A binder for this HTH CENPB-type domain-containing protein from Leotiomycetes has to cover exposed hydrophobic side chains while accommodating the charged ones around them. The site is mostly helical, with leucine, valine, isoleucine, methionine and aromatic residues set among glutamates, aspartates and arginines. Burying nonpolar surface generally helps binding, but a polar group that loses its water needs a new partner.

Target sequence: MNSNNQEARILLAIEAIHKDKKLSIRKAAMLYNIPRTTLRHRMEGLPLRTETRANRHNITELEEEVIVQYILDMDLRGFPPKLKNVEDMANDILESRGAKRVGKLWAHRFVKRRIELKTRFSRSGFD

Starting design, a 63-residue minibinder: MTIAELEEYINALSALYRFNKRMMKRYKKDKVRYEVFAKKAKKTIAKLKEAVEELDRKKAAAQ

This is the structural model for those sequences.
């Protein structure tokens, strides 16, 4: 694999095609430097692709920050994520690099130890 | 931000974008929730585009 960002380029290409009905799959694949067949298969709804080898087994601090900011933004908009959603986001990150899913208590421990989130889950934390 | 850190950030944004798109599909009949997730997806893809462009610049500079 020549780039860890191919997934990102695929997502960008798909969005570009959705925004511009005149943009062909061939042109989008060329613009975003991805294989045309990969882009076509992805737009046909093929199953989720995973990396074959995990470089990191745990959620990194930087990845946690992305989750934290998302939770805070959604909470401000009146749609606070539930613990299940937090777990799902973590597992989406891990799945994209072929790592094992988080344990059952990960989301609970995460929101408890992050000061930004601690009070936001104390009322509804477990149900 | 190093190249490695930027790649981690890009991976996280990609996963978050897919999560937002999945929520849009789940709430297809709930216009209020659909639009909230759609706005988040739009902001996420814009951040993703900027991050990919920065990664390309850093890789070019390292050569």
């Amino acid at each position: 694999m020549n780039s860890n960002n191919q997934e990102a380029r695929i997502l960008l290409a798909i969005e570009a095609i959705h925004k511009d009905k005149k943009l062909s799959i061939r042109k989008a694949a060329m613009l975003y430097n991805i294989p045309r067949t990969t882009l076509r298969h992805r737009m046909e709804g093929l199953p989720l692709r995973t990396e074959t080898r995990a470089n990191r087994h745990n959620i990194t601090e930087l990845e946690e920050e992305v989750i934290v900011q998302y939770i805070l933004d959604m909470d401000l908009r009146g749609f606070p994520p539930k613990l299940k959603n937090v777990e799902d986001m973590a597992n989406d990150i891990l799945e994209s690099r072929g790592a094992k899913r988080v344990g059952k208590l990960w989301a609970h421990r995460f929101v408890k130890r992050r000061i930004e989130l601690k009070t936001r889950f104390s009322r509804s934390g477990f149900d | 931000m190093t190249i490695a850190e930027l790649e981690e950030y890009i991976n996280a944004l990609s996963a978050l974008y897919r999560f937002n798109k999945r929520m849009m599909k789940r709430y297809k009949k709930d216009k209020v929730r659909y639009e909230v997730f759609a706005k988040k997806a739009k902001k996420t893809i814009a951040k993703l585009k900027e991050a990919v462009e920065e990664l390309d610049r850093k890789k070019a500079a390292a050569q």

All structures and changes in binding described here are computational predictions, not experimental observations.

The binder meets the target with two helices. Helix 1 runs across target L62, V66, Y70, M89 and I93, while helix 2 reaches target M74 and F79 near its beginning and target R9, L11 and L12 farther along. Substitutions always refer to the binder, and each mutant is made from, and compared with, the best design so far.

Y9M, in helix 1, is predicted to weaken binding greatly. The tyrosine lies against target L62 and V66, whereas methionine only grazes them. Methionine is hydrophobic too, but its narrow, flexible chain probably cannot cover this patch as a broad ring does.

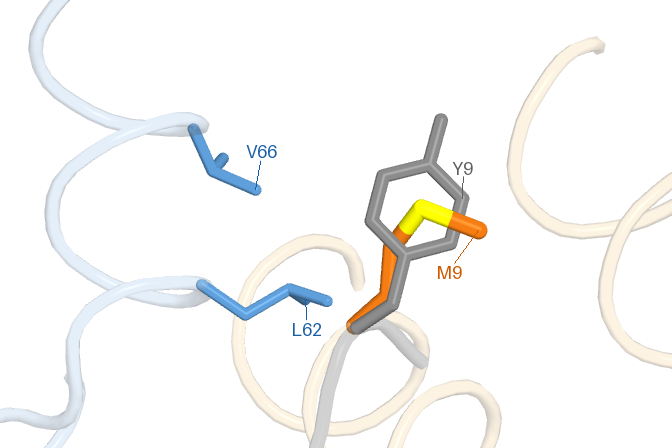
Y9M beside target L62 and V66, with the old side chain in gray, the new one in orange and target residues in blue. In every panel, a dashed line is a polar contact in that particular model; only those that persist from model to model count as bonds in the text.

K49Q, in helix 2, leaves predicted binding essentially unchanged and is not kept. Both side chains touch target L12, presumably through their methylene groups, so the positive charge seems to contribute little here.

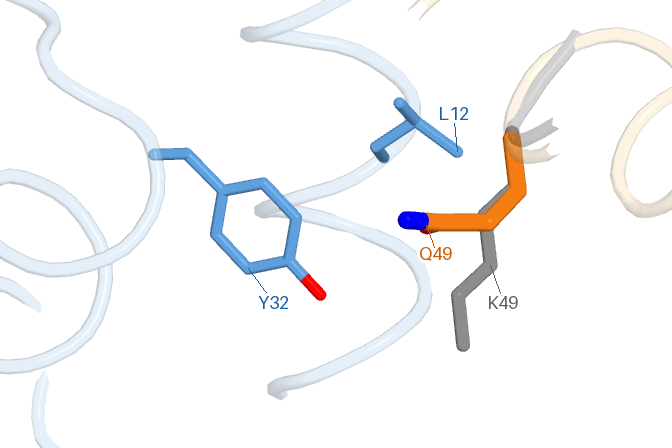
K49Q with target L12 and Y32.

The R33W mutant is expected to be a weaker binder. Arginine, early in helix 2, rests against target F79, and tryptophan does the same without finding another partner. Elsewhere, binder A12 loses target E63, while binder E8 meets target L62 and comes close to the like charge of E63. That shift may cost more than the larger ring offers.

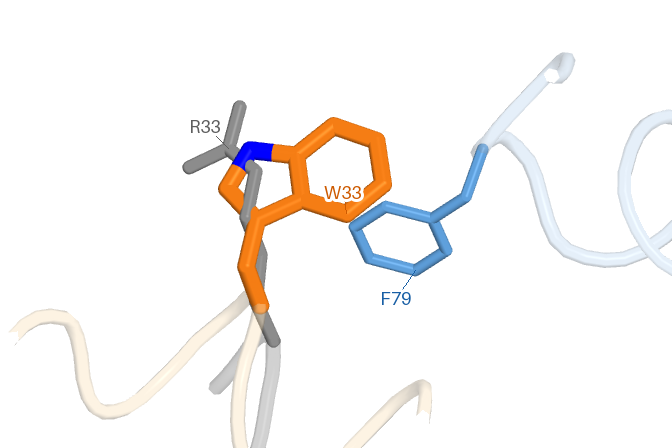
R33W next to target F79.

With R22K, in helix 1, predicted affinity falls sharply. Arginine and lysine both form a salt bridge with target D92, so the contacts do not explain the loss. One possibility is that the flat guanidinium group, which can donate paired hydrogen bonds, holds the carboxylate better than an amine does.

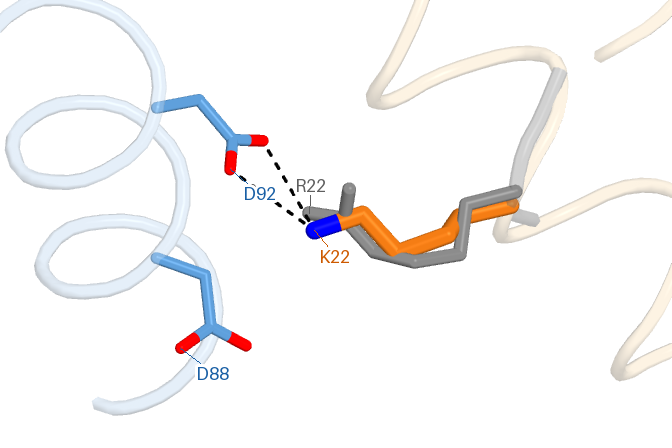
R22K with target D88 and D92.

T44I, in helix 2, is favored by the calculation and is carried forward. Threonine has no consistent contact with the target, and isoleucine just reaches the edge of target Y70. Meanwhile, binder L48 loses target A8 and L11, and binder K49 loses target L12. So light a new contact hardly accounts for the gain, and the greater hydrophobicity or helix propensity of isoleucine may contribute.

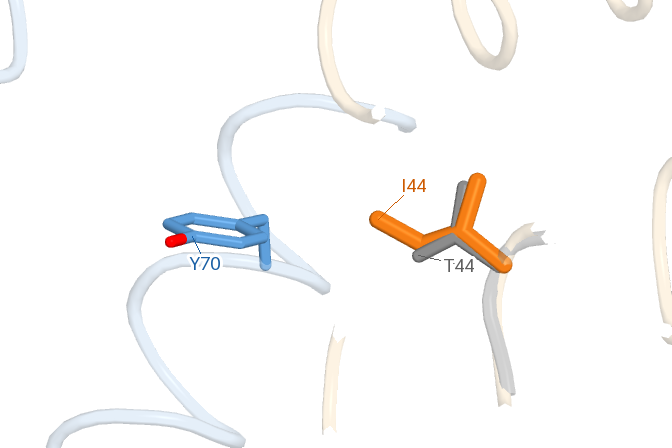
T44I and target Y70.

L16F is strongly disfavored by the calculation. Leucine, in the middle of helix 1, sits among target V66, Y70 and M89, and phenylalanine extends these contacts to target I67 and I93. However, binder F19 loses target D88, binder V36 loses target M74, and the salt bridge from binder D56 to target R9 breaks. The ring may be too bulky, gaining local contact by unsettling the wider interface.

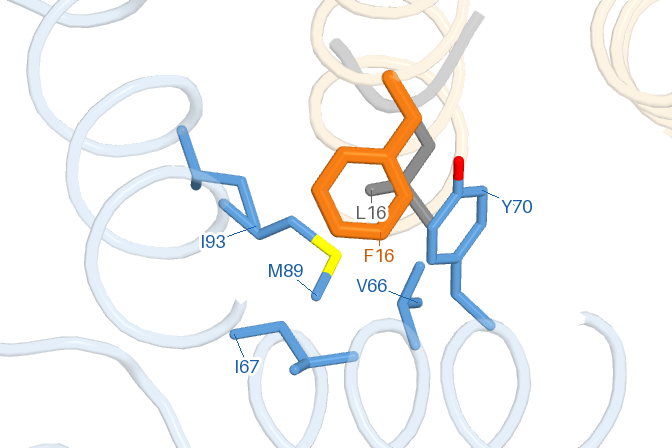
L16F among target V66, I67, Y70, M89 and I93.

Predicted binding is greatly reduced by A12M. The alanine, about a turn before binder L16, points its methyl group at target V66 and I93. With methionine, the binder cannot be placed reliably on the target, so there are no new contacts to interpret. A long side chain plausibly lacks room where the helices approach so closely.

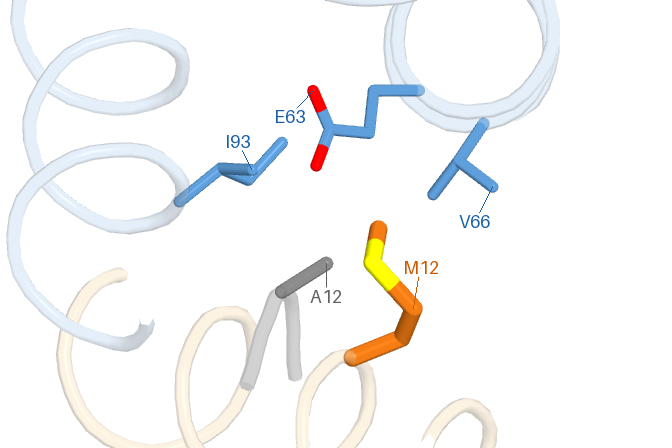
A12M with target E63, V66 and I93.

E8V, early in helix 1, is predicted to strengthen binding and joins T44I in the best design so far. Glutamate hydrogen-bonds to target T60 and touches target L62 and E63, which puts negative charges close together. Valine gives up T60 but keeps the other contacts without that repulsion. This relief probably outweighs the lost hydrogen bonding, which includes a bond from binder R18 to the backbone of target D92.

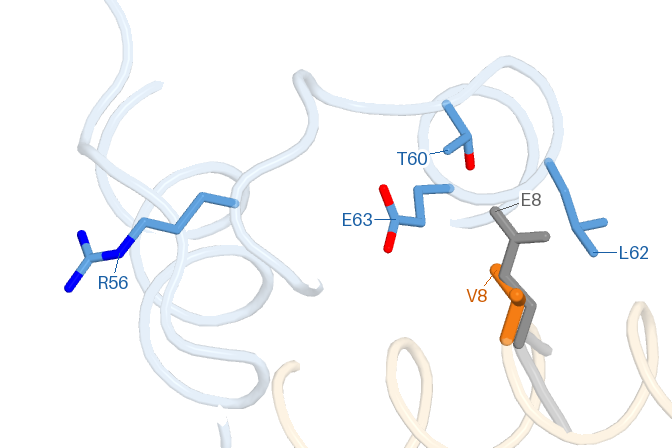
E8V with target R56, T60, L62 and E63.

The N20F mutant is expected to be a much weaker binder. Asparagine, in helix 1, lies against target Y70 and hydrogen-bonds to it. Phenylalanine is larger and cannot supply that bond. Either difference could matter, but the modelled complex is too uncertain to show which.

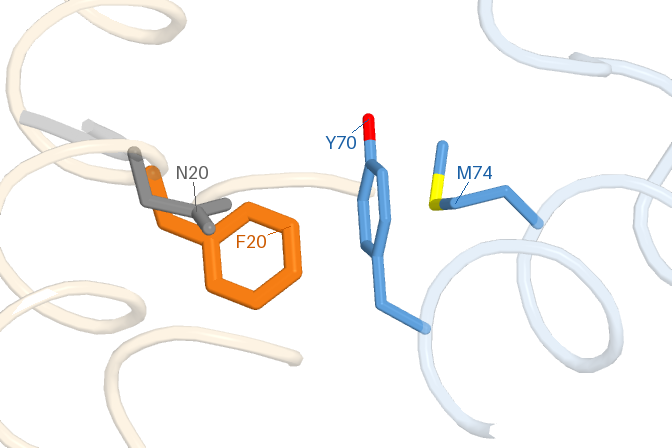
N20F near target Y70 and M74.

Predicted affinity falls with A12V. Valine keeps the alanine's contacts with target V66 and I93 and adds target E63. Along the same helix, binder L16 loses target V66, binder F19 loses target D88, and binder E7 replaces N11 against target N4. Even this modest increase in size seems to alter how helix 1 sits.

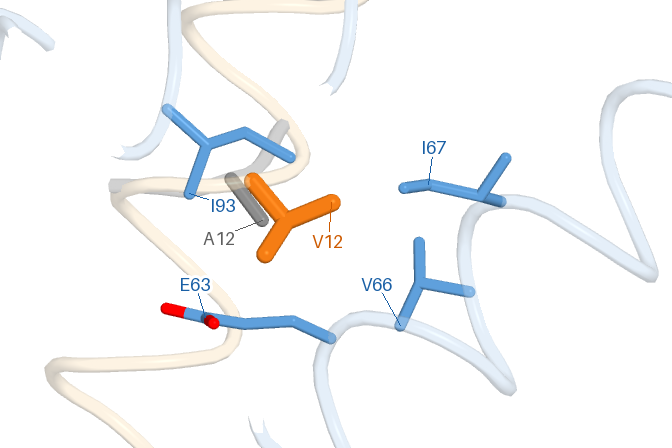
A12V with target E63, V66, I67 and I93.

When A12V and A15V are made together, predicted binding is improved, and both are carried forward. Binder V12 again touches target E63, V66 and I93, and binder N11, L16 and F19 lose the same contacts as before. At position 15, valine retains the alanine's contacts with target D92 and I93 and also reaches target M89. Since A12V alone is disfavored, adding A15V makes the difference, perhaps by filling space beside M89. Whether it would help without A12V is untested.

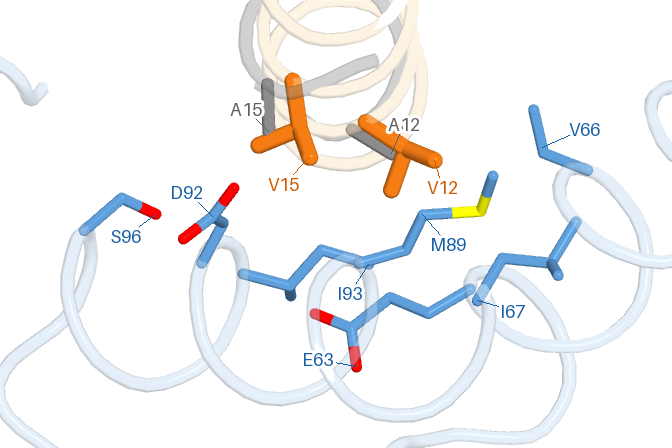
A12V and A15V with target E63, V66, I67, M89, D92, I93 and S96.

N20F, made this time alongside the new valines, is again predicted to weaken binding greatly. It removes the amide that hydrogen-bonds to target Y70, and once more no dependable arrangement of the complex emerges. The repeat suggests a problem with phenylalanine at this position that the changes earlier in the helix do not relieve.

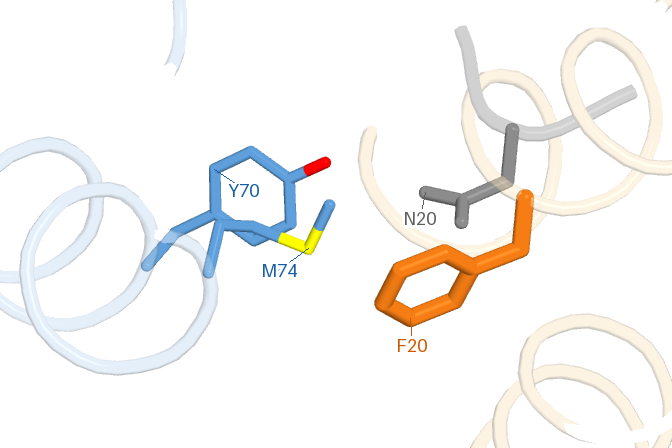
N20F with target Y70 and M74.

F19K, in helix 1, is disfavored by the calculation. Phenylalanine spans target Y70, N85 and M89. Lysine keeps Y70 and M89 but not N85, and binder V15 also loses target M89, although binder V52 gains target L12. The methylene chain of lysine probably replaces only part of the ring's surface, while bringing a charge to a largely nonpolar patch.

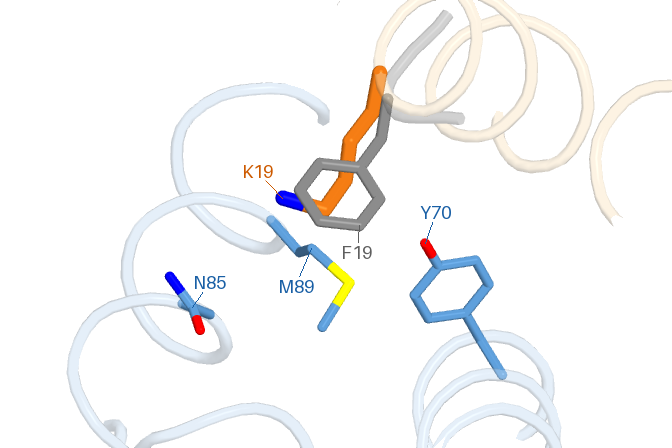
F19K with target Y70, N85 and M89.

The double mutant N20L and K40L is expected to be a weaker binder. Binder L20 still touches target Y70 but cannot hydrogen-bond to it. In helix 2, L40 keeps the lysine's contacts with target Y70, D73 and M74, without the salt bridge to D73. Binder V36 and L48 gain contacts, while E5, V15 and F19 in helix 1 lose some. The missing polar interactions are a likely cause, though the effects of the two substitutions cannot be separated.

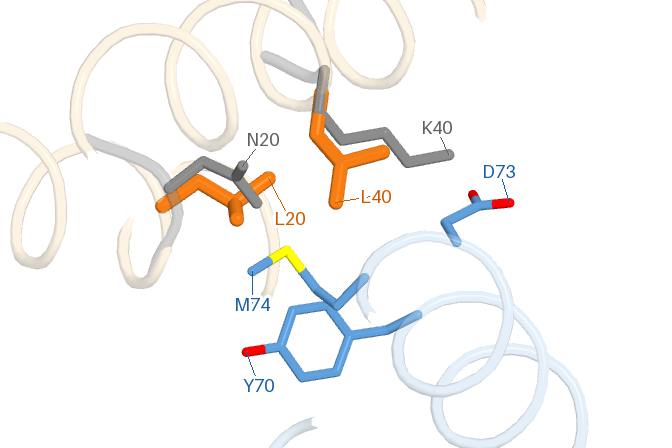
N20L and K40L with target Y70, D73 and M74.

With I10Y, in helix 1, predicted affinity stays about level, and isoleucine is retained. It only brushes target A8, and tyrosine finds no lasting partner. The position appears to be peripheral, with little for a larger side chain to bury.

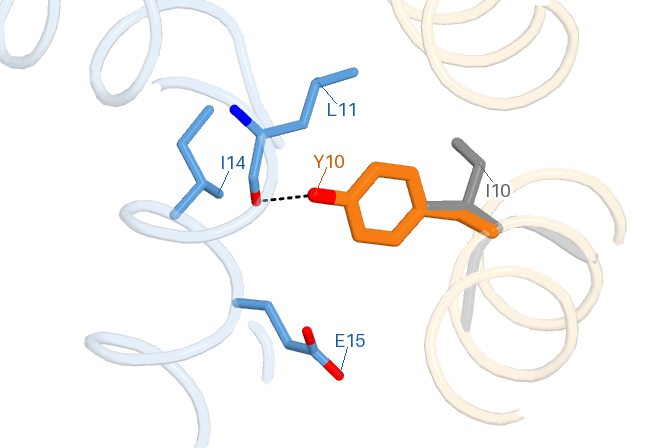
I10Y, with the old binder laid onto the new pose, near target L11, I14 and E15.

F19Q brings a large fall in predicted affinity. Of the ring's contacts with target Y70, N85 and M89, glutamine keeps only M89. Binder V15 loses target M89, and new contacts from binder I10 to target N5 and from binder V52 to target L12 apparently do not compensate. Lysine, which still reaches Y70, costs less at this position, suggesting that covering the tyrosine matters.

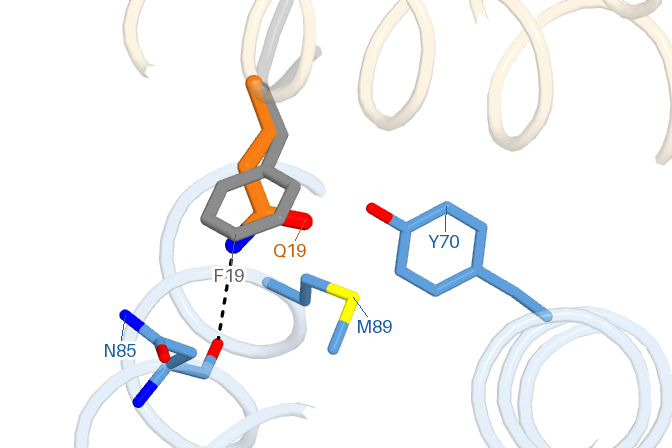
F19Q with target Y70, N85 and M89.

V36L, in helix 2, reduces predicted binding. Valine lies against target R77 and F79, and leucine adds target M74. As in the F19 mutants, binder V15 loses target M89 while binder I10 and V52 gain contacts. The longer side chain may nudge the binder out of position, but the contacts give no clear explanation.

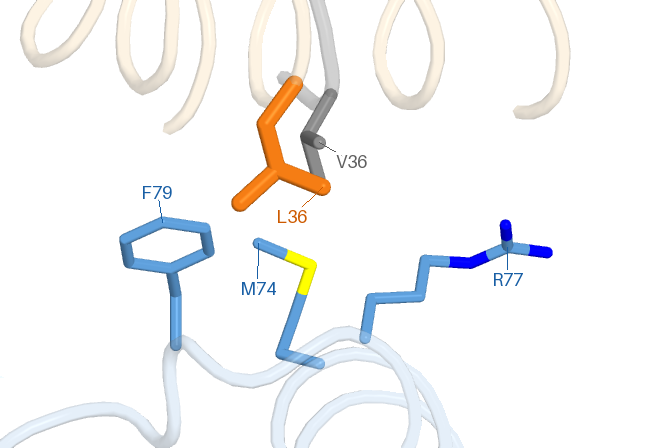
V36L with target M74, R77 and F79.

The best design overall carries E8V, A12V, A15V and T44I. It is expected to be a much stronger binder than the starting design, and its interface is modelled with confidence.

Final sequence: MTIAELEVYINVLSVLYRFNKRMMKRYKKDKVRYEVFAKKAKKIIAKLKEAVEELDRKKAAAQ

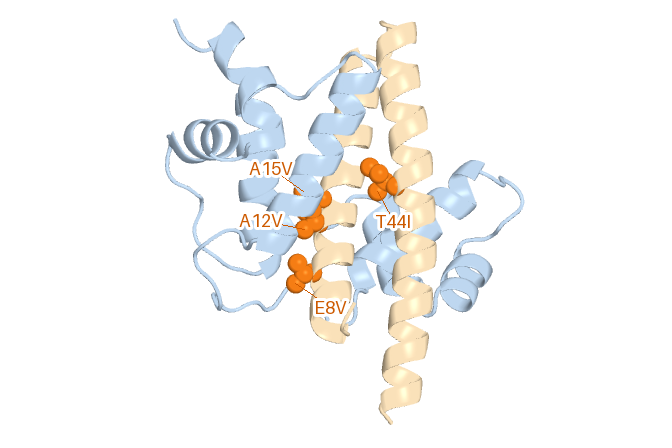
The whole final complex, with the target in pale blue, the binder in pale orange and the side chains that differ from the start as orange spheres.

Against this target, the predictions favor a closely fitted hydrophobic face on helix 1. Valine suits binder position 8, beside target L62 and E63, and valines at 12 and 15 together cover target V66, M89 and I93. Aromatic rings are preferred at binder positions 9 and 19, and leucine at 16. Target Y70 appears to be the center of the site, surrounded by binder L16, F19, N20, K40 and I44, with isoleucine preferred to threonine at the last of these.

The predictions also favor keeping specific polar partners: binder N20 for its hydrogen bond to target Y70, arginine at binder position 22 for target D92, and possibly binder K40 for target D73, although K40 is never changed alone. Binder positions 10 and 49 tolerate the substitutions tried. The calculation argues against an acidic residue beside target E63, a long side chain at binder position 12, extra bulk at 16, 20, 33 or 36, and flexible chains in place of the rings at 9 and 19. A side chain that touches more of the target can still lower predicted affinity, so each substitution is best judged by its effect on the whole interface.